# Reshaping a minibinder for a ferritin/DPS domain protein

The target is a ferritin/DPS domain-containing protein from an Armatimonadota bacterium.

Target sequence: MEAEMAEVVDELNNLLVRERGEVEALKSLVDHLSQTDPDIVSGAEDALETARWACSGLYHRINQLDGIVTLDSSDLAERVDNEDDTKRKLEIICRHQRQDVKAIKSLLKRDDLDEATRDFLEELLNLHQSSENWCRSVLKEWEPDLQIQDAE

Starting minibinder: MSLVKKLGLSEEEVKEIYAKVRNNLKKHLEKAKDEKEAEAIIDAIALLAKSKARVLDGNFKTPQEAIFYIYQAAEDAVAEAKKKLKQ

Backbone model:
Amino acid sequence: MEAEMAEVVDELNNLLVRERGEVEALKSLVDHLSQTDPDIVSGAEDALETARWACSGLYHRINQLDGIVTLDSSDLAERVDNEDDTKRKLEIICRHQRQDVKAIKSLLKRDDLDEATRDFLEELLNLHQSSENWCRSVLKEWEPDLQIQDAE
Amino acid sequence: MSLVKKLGLSEEEVKEIYAKVRNNLKKHLEKAKDEKEAEAIIDAIALLAKSKARVLDGNFKTPQEAIFYIYQAAEDAVAEAKKKLKQ
């Protein structure tokens, strides 16, 4: 029981590391898009709000499980900042959203989550699915219709 | 001025949450590898403590809103600690 709770805490901390990196990456992306593509900024702002909400909620859940909250954060912001091309930045973010969805779905398969943690993760899953859908829709608009282009 | 009444949490509940969040950060002091890391964590704890006054003075509509703010302040404190470690 305590070993299984420690495993849940470790997995929540792993997700928190991802979400912290995502907060910093999305702050940078919002600033960038505000100058280059202001019509899509609101989607990035929604994704940033999701990541901030996730960080707050994960700290809360880990505390309620008597876990130690990590100080670690992923390097996602550096990876996004190293890309000059806006489409490439968004591709990195989109892949990260898909990875978040998969990680949360994997966590939700556990049978040892308390109800508060399960409810939080279910809402977070919905929010990341929305963020992924946003990213994918923007990227689709930036790629021409491949069937039309393949007429050659 | 009865600011605590707008939280939906008792003042004792707020203090208990802050104690738990602070103690979580303090456990990292025991593992601090140098004075720079220890100072960053101490500064983060101080920043977290400042947000407590704002919570007790604040106007939150629900307990969930107040709890969200507290844990967001905790994450802001961790972010500040991370920045100092990179400097």

All structures here are computer models, and every effect on binding is predicted from them rather than measured.

## 1. L25I

Leu25, in the binder's first helix, only grazes the target's Tyr59 and Leu71. With isoleucine there, predicted affinity is much lower, and the model finds no convincing way to dock the binder. Such light contacts don't explain the loss, though isoleucine branches close to the backbone and may disturb the binder's own packing. The starting design remains the parent sequence.

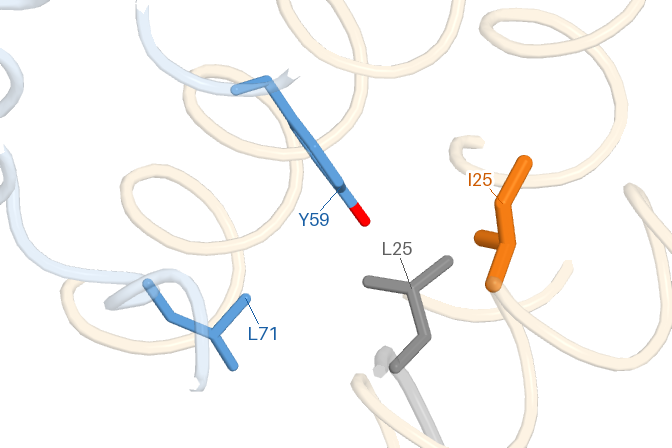
L25I laid onto the parent's pose near the target's Tyr59 and Leu71, with the old side chain gray, the new one orange and target residues blue. Here and below, any dashes link polar atoms that lie close in one sampled model; the discussion ignores those that don't recur across predictions.

## 2. Y71W

Tyr71, in the binder's third helix, lies against the target's Ser56, Tyr59, His60 and Asn63 and hydrogen-bonds to Asn63. The tryptophan design is expected to be a far weaker binder. No reliable pose emerges, perhaps because the double ring is too bulky for this enclosed site. Tyr71 stays.

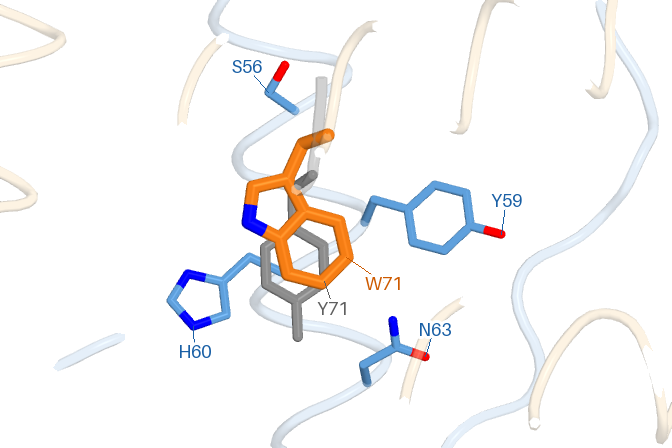
Y71W with the target's Ser56, Tyr59, His60 and Asn63.

## 3. A74G

One turn along, the methyl group of the binder's Ala74 rests on the target's Tyr59. Removing it gives a design predicted to bind more tightly, which becomes the parent sequence. Gly74 hardly meets the ring. Glycine usually costs a helix some stability, so the gain may come from giving the target's tyrosine more room.

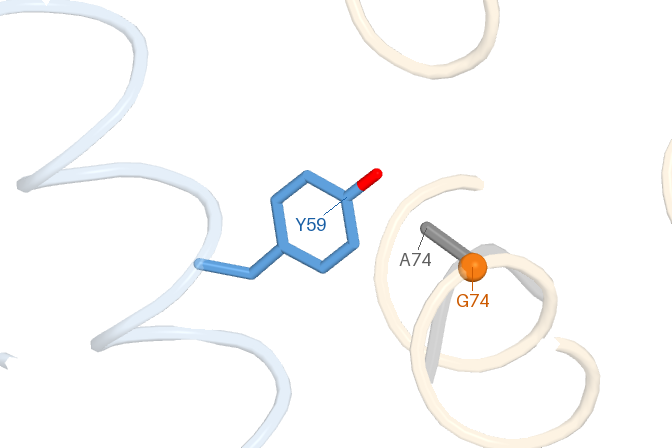
A74G beside the target's Tyr59.

## 4. Q64R

The binder's Gln64, also in the third helix, has no lasting contact with the target. The predicted effect of arginine is negative, so the swap is dropped. Arg64 does form a salt bridge with the target's Glu123, and the contacts leave the decline unexplained. An exposed charge pair may not repay the cost of pinning down a flexible side chain.

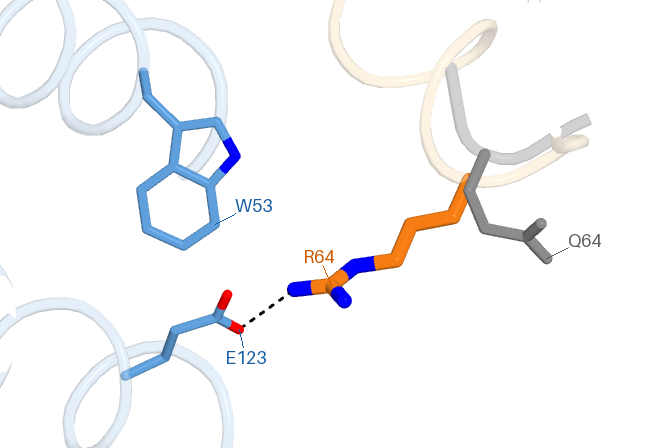
Q64R with the target's Trp53 and Glu123.

## 5. K82R

Near the end of the binder's third helix, Lys82 leans on Leu71 in a target loop. Predicted affinity is higher with arginine, and the swap joins the parent sequence. Arg82 hydrogen-bonds to the backbone of the target's Leu71 and lies along that residue, Asp72 and Ser73. The charge is unchanged, so the benefit probably comes from arginine's broad, flat tip, which suits a loop with exposed backbone.

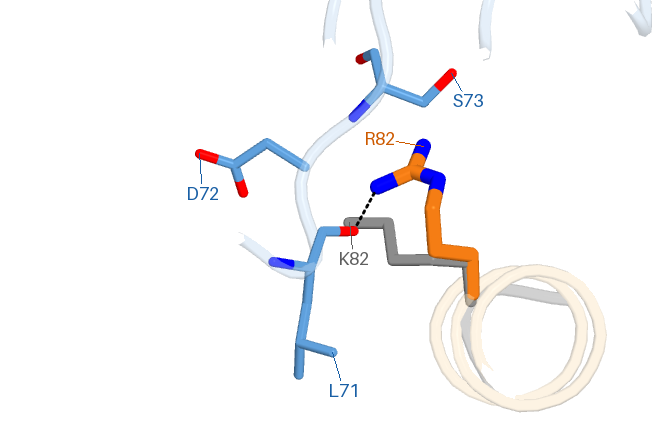
K82R with the target's Leu71, Asp72 and Ser73.

## 6. V21I, I67Y and F68Y

The binder's Val21, in the first helix, sits against the target's Tyr59 and hydrogen-bonds to it through the backbone. In the third helix, Ile67 touches the target's His60, and Phe68 covers its Trp53 and Ser56. Enlarging all three makes a poorer predicted binder, and the parent is kept.

The new side chains keep the same neighbors, but position 21 loses its hydrogen bond. The binder's Asn24 parts from the target's Tyr59 and Asn63, and its Asp76 from the target's Arg52, while its Lys20 gains a salt bridge to the target's Asp66. The added bulk may shift the binder, though no one swap can be blamed.

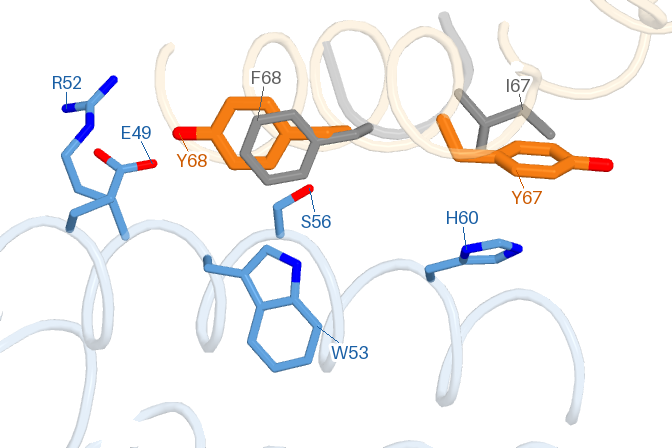
F68Y and I67Y with the target's Glu49, Arg52, Trp53, Ser56 and His60.

## 7. F68Y

This design adds only a hydroxyl to the binder's Phe68, the ring over the target's Trp53 and Ser56. Predicted affinity is essentially unchanged, and Phe68 stays. Tyr68 preserves the contacts and adds a hydrogen bond to the target's Glu49, which may merely replace bonds to water. The loss in design 6 therefore more likely involves the other two swaps.

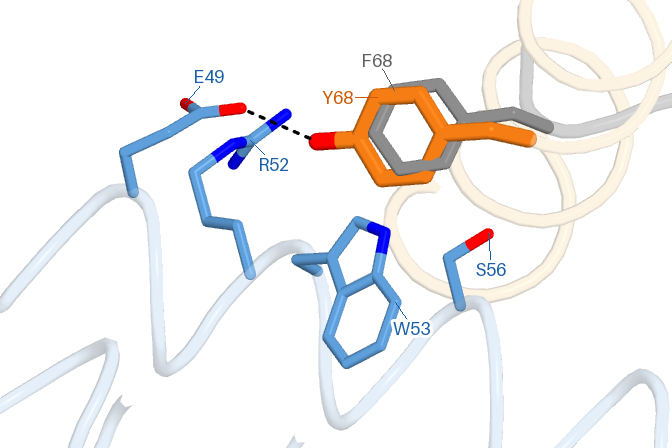
F68Y with the target's Glu49, Arg52, Trp53 and Ser56.

## 8. E75I

Glu75, in the binder's third helix, forms a salt bridge with the target's Arg20 while its stem lies against Cys55 and Tyr59. With isoleucine, the binder is predicted to bind much more weakly, so glutamate is retained.

Ile75 still touches the target's Cys55 and Tyr59 but cannot pair with Arg20. The binder's Val21 and Phe68 also lose their backbone hydrogen bonds to the target, and new bonds nearby do not compensate. This site seems to need a charged tip as well as a nonpolar stem.

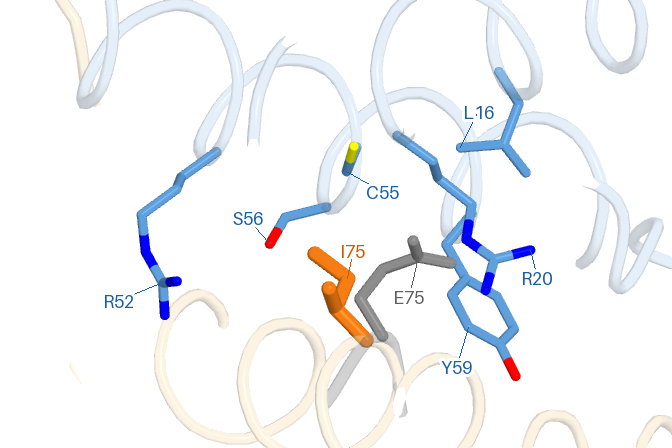
E75I with the target's Leu16, Arg20, Arg52, Cys55, Ser56 and Tyr59.

## 9. Y71N

The binder's Tyr71, which spans the target's Ser56, Tyr59, His60 and Asn63, now becomes a small polar residue. The predicted effect is about neutral, and the parent sequence stands. Asn71 gives up the target's Tyr59 and Asn63, still touches Ser56 and His60, and hydrogen-bonds to the His60 backbone. The binder's Asn24 also settles against the target's Asn63. Position 71 apparently tolerates shrinking better than growing.

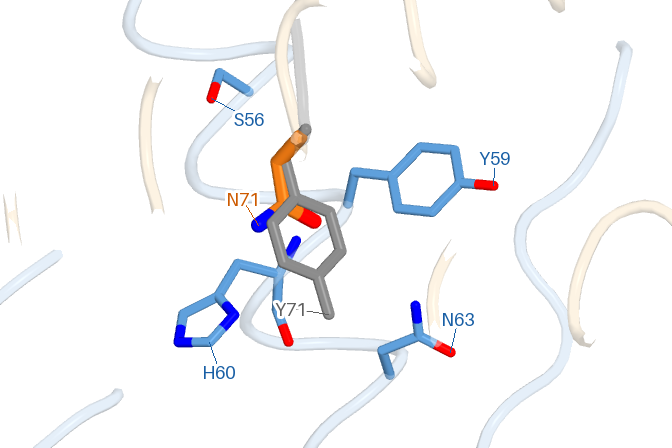
Y71N with the target's Ser56, Tyr59, His60 and Asn63.

## 10. F68E, Y71R and Q72K

The binder's Phe68 and Tyr71 cover the target helix from Trp53 to Asn63, and its Gln72 at this stage just brushes the target's Arg52 and Ser56. Making all three charged sends predicted affinity far lower, and none is kept. The model cannot place the binder with confidence. Charges may be costly to bury on this face, and Lys72 could repel the target's Arg52, but the effects cannot be separated.

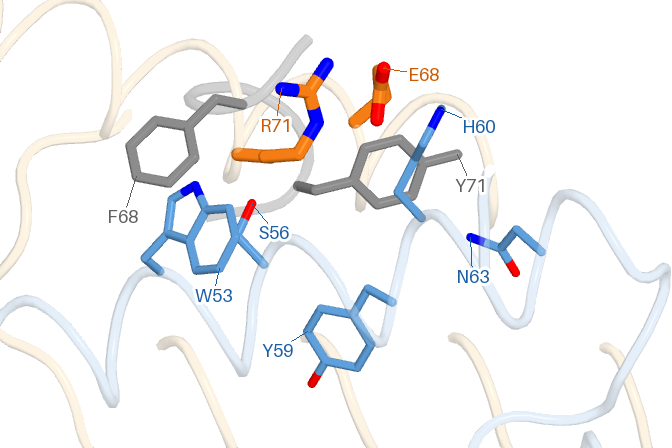
Y71R and F68E with the target's Trp53, Ser56, Tyr59, His60 and Asn63.

## 11. V21R, I41A and R82D

These swaps reach all three binder helices. Val21 contacts the target's Tyr59, Ile41 its Leu71, and Arg82 its loop from Leu71 to Ser73. The result is a much poorer predicted binder with no dependable pose, so the parent continues. Any of the swaps could contribute: arginine may crowd the target's Tyr59, alanine offers its Leu71 less cover, and aspartate would bring a like charge toward its Asp72.

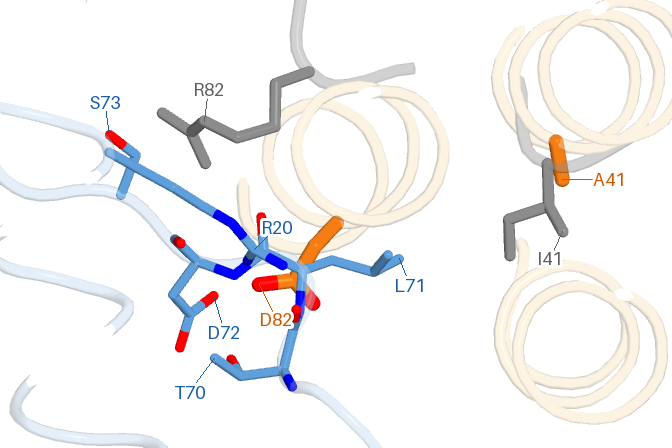
R82D and I41A laid onto the parent's pose, with the target's Arg20, Thr70, Leu71, Asp72 and Ser73.

## 12. G74Y

The binder's Gly74 makes only faint contact with the target's Tyr59. A tyrosine here has a strongly negative predicted effect and is discarded.

Tyr74 does reach the target's Tyr59 and Val69, but the binder's Val21 and Asn24 lose their hydrogen bonds to the target's Tyr59 and Asn63, respectively. The binder's Arg82 also ends up near the target's like-charged Arg20. The ring probably wedges the interface out of position, in keeping with the predicted order of glycine, then alanine, then tyrosine.

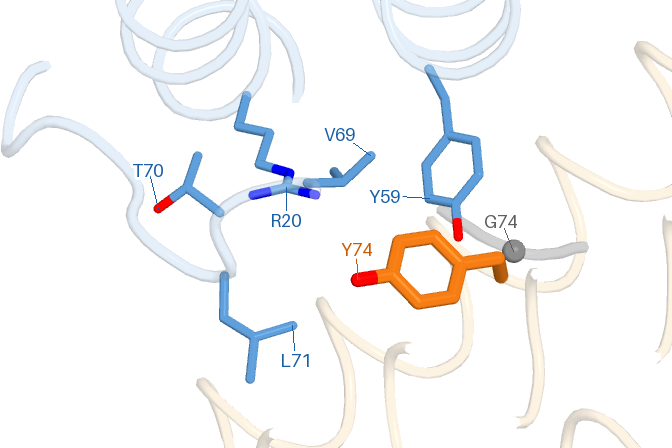
G74Y with the target's Arg20, Tyr59, Val69, Thr70 and Leu71.

## 13. L3K, K27A and Q72L

The binder's Leu3 sits in a loop with no steady target contact. Its Lys27, in the first helix, touches the target's Ile68, and its Gln72 skims the target's Arg52 and Ser56. This design is expected to be a stronger binder, and all three swaps enter the parent sequence.

Lys3 stays clear of the target, and Ala27 still meets the target's Ile68. Leu72 fits against the target's Arg52 and Ser56, with a backbone hydrogen bond to the serine. Leucine suits the nonpolar stem of an arginine, but since the swaps arrive together, the credit cannot be assigned.

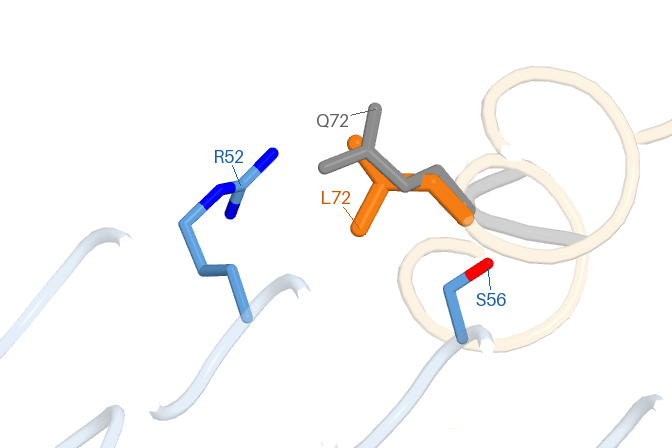
Q72L with the target's Arg52 and Ser56.

## 14. V21I, Q64R and F68Y

Three earlier swaps return together, at the binder's Val21 (on the target's Tyr59), Gln64 (no steady partner) and Phe68 (on the target's Trp53 and Ser56). Predicted affinity is lower, and the parent is unchanged.

Arg64 again pairs with the target's Glu123, and Tyr68 with its Glu49. However, Ile21 lacks the backbone hydrogen bond, and the binder's Asp76 loses the target's Arg52. Both losses also appear in design 6, which shares V21I and F68Y. Q64R is unfavorable alone as well, so the cause remains open.

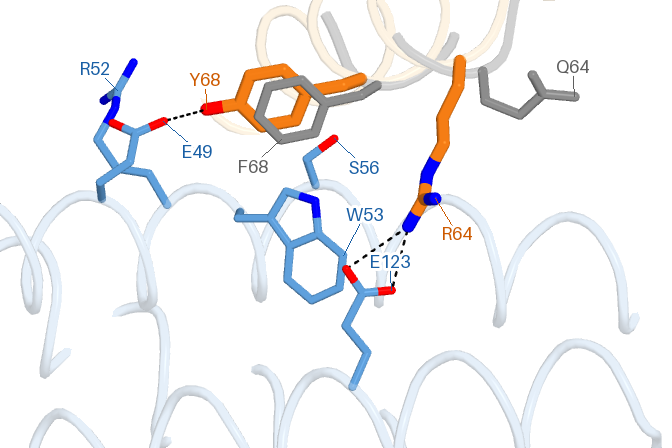
F68Y and Q64R with the target's Glu49, Arg52, Trp53, Ser56 and Glu123.

## 15. I67Y

The binder's Ile67, which rests on the target's His60, is now swapped by itself. The tyrosine design is predicted to bind more weakly, so isoleucine stays. Tyr67 still meets that histidine, and the binder's His28 gains a contact with the target's Thr70. These contacts offer no clear reason for the decline, but the swap may account for part of the loss in design 6.

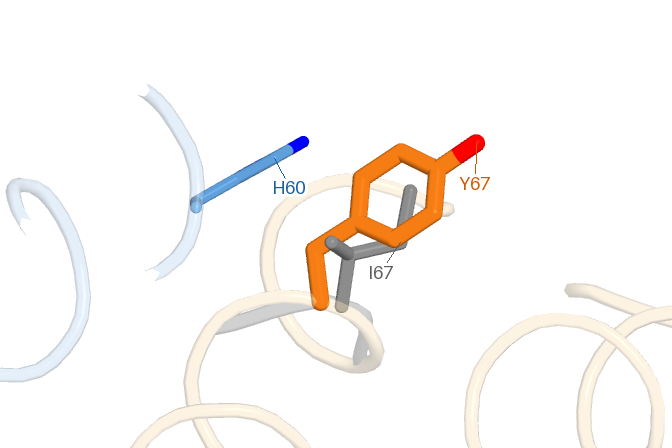
I67Y beside the target's His60.

## 16. A27L, I67Y and L72I

In the parent, Ala27 touches the target's Ile68, Ile67 its His60, and Leu72 its Arg52 and Ser56. With all three replaced, the design is expected to be a much weaker binder and is set aside.

Each new residue keeps those neighbors, but Ile72 lacks the backbone hydrogen bond to the target's Ser56. The binder's Val21 loses its hydrogen bond to the target's Tyr59, and its Asn24 slips off that ring, while its Lys20 pairs with the target's Asp66. The drop exceeds that of I67Y alone, suggesting that at least one of the other swaps adds to it.

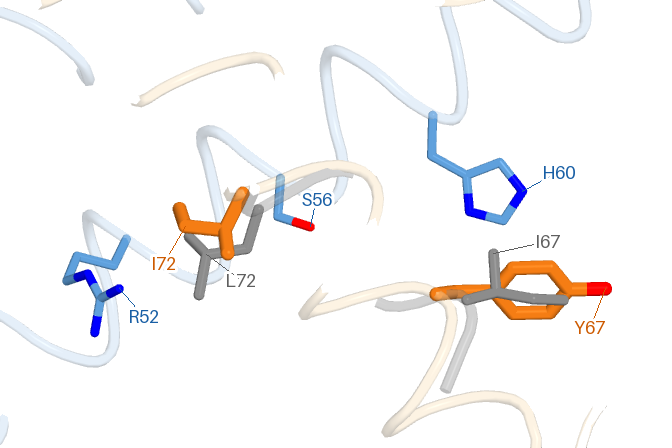
L72I and I67Y with the target's Arg52, Ser56 and His60.

## 17. V21A, L25P and D76N

The binder's Val21 sits on the target's Tyr59, which Leu25 only just reaches, and its Asp76 forms a salt bridge with the target's Arg52. The predicted effect of the three swaps is sharply negative, and none is carried forward. No trustworthy pose is found. Proline may break the first helix, while the other swaps trim a nonpolar contact and remove a charge, so several causes are plausible.

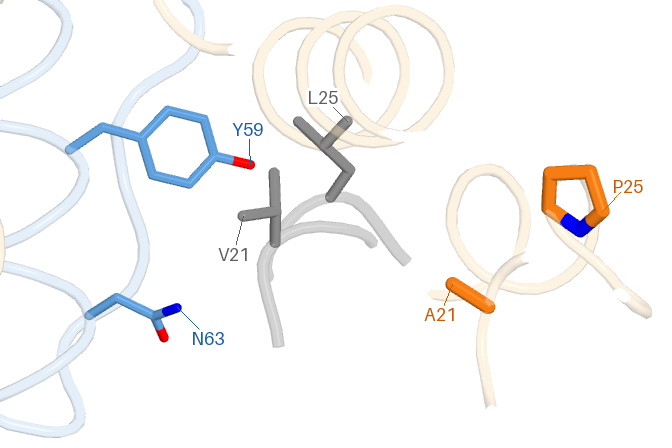
V21A and L25P laid onto the parent's pose, with the target's Tyr59 and Asn63.

## 18. K20I, L72F and E75D

The binder's Lys20, in the first helix, has a backbone hydrogen bond to the target's Asn63. Its Leu72 lies on the target's Arg52 and Ser56, and its Glu75 pairs with the target's Arg20 while touching Cys55 and Tyr59. Predicted affinity falls steeply with these swaps, and the parent sequence holds.

Ile20 touches the target's Asn63 without the hydrogen bond, and Phe72 keeps leucine's contacts. The shorter Asp75 retains the salt bridge but misses the target's Tyr59. The binder's Ile67 also leaves the target's His60, and its Arg82 loses the bond to the target's loop. Glutamate's length may matter along with its charge, although this design does not isolate it.

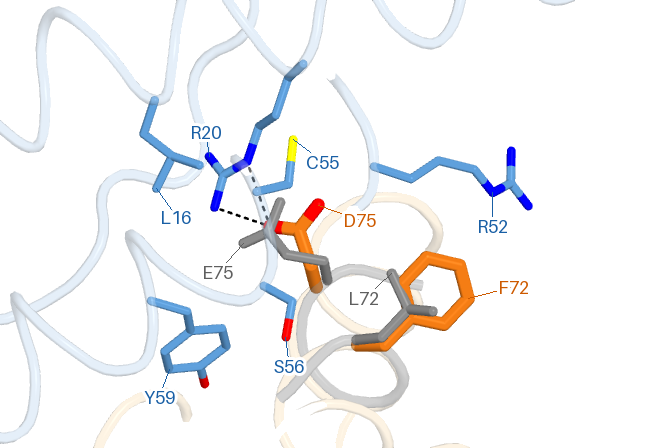
E75D and L72F with the target's Leu16, Arg20, Arg52, Cys55, Ser56 and Tyr59.

## What this target wants from a binder

The best is design 13, which carries L3K, K27A, Q72L, A74G and K82R. It has a confidently modelled interface and is predicted to bind far more tightly than the starting minibinder.

Final sequence: MSKVKKLGLSEEEVKEIYAKVRNNLKAHLEKAKDEKEAEAIIDAIALLAKSKARVLDGNFKTPQEAIFYIYLAGEDAVAEARKKLKQ

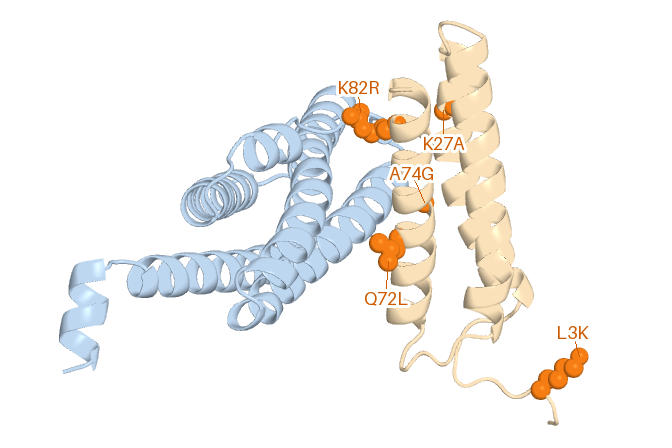
The final complex, with the target pale blue, the binder pale orange and the side chains that differ from the start as orange spheres.

The predictions favor a close fit around the target's Tyr59, with glycine at binder position 74, Leu25 left alone and Val21 retained. Along the same target helix, they favor isoleucine at binder position 67 and accept phenylalanine or tyrosine at 68 and tyrosine or asparagine at 71. Leucine at 72 belongs to the best design, though it is never tested alone.

The target's Arg20 and Arg52 are met by the binder's acidic Glu75 and Asp76, with the clearest support for Glu75. The target's loop from Gly67 to Ser73 offers both backbone for hydrogen bonds and nonpolar side chains. The binder's Asn24, His28 and Arg82 bond to that backbone, with arginine favored over lysine at 82, while its Ala27, Ile41 and Val78 cover the loop's Ile68 and Leu71.

The predictions argue against bulk at binder position 74, tryptophan at 71, tyrosine at 67, isoleucine at 25 or 75, and charging 68, 71 and 72 together. New polar contacts at the rim, such as those to the target's Glu49 and Glu123, bring no predicted gain here.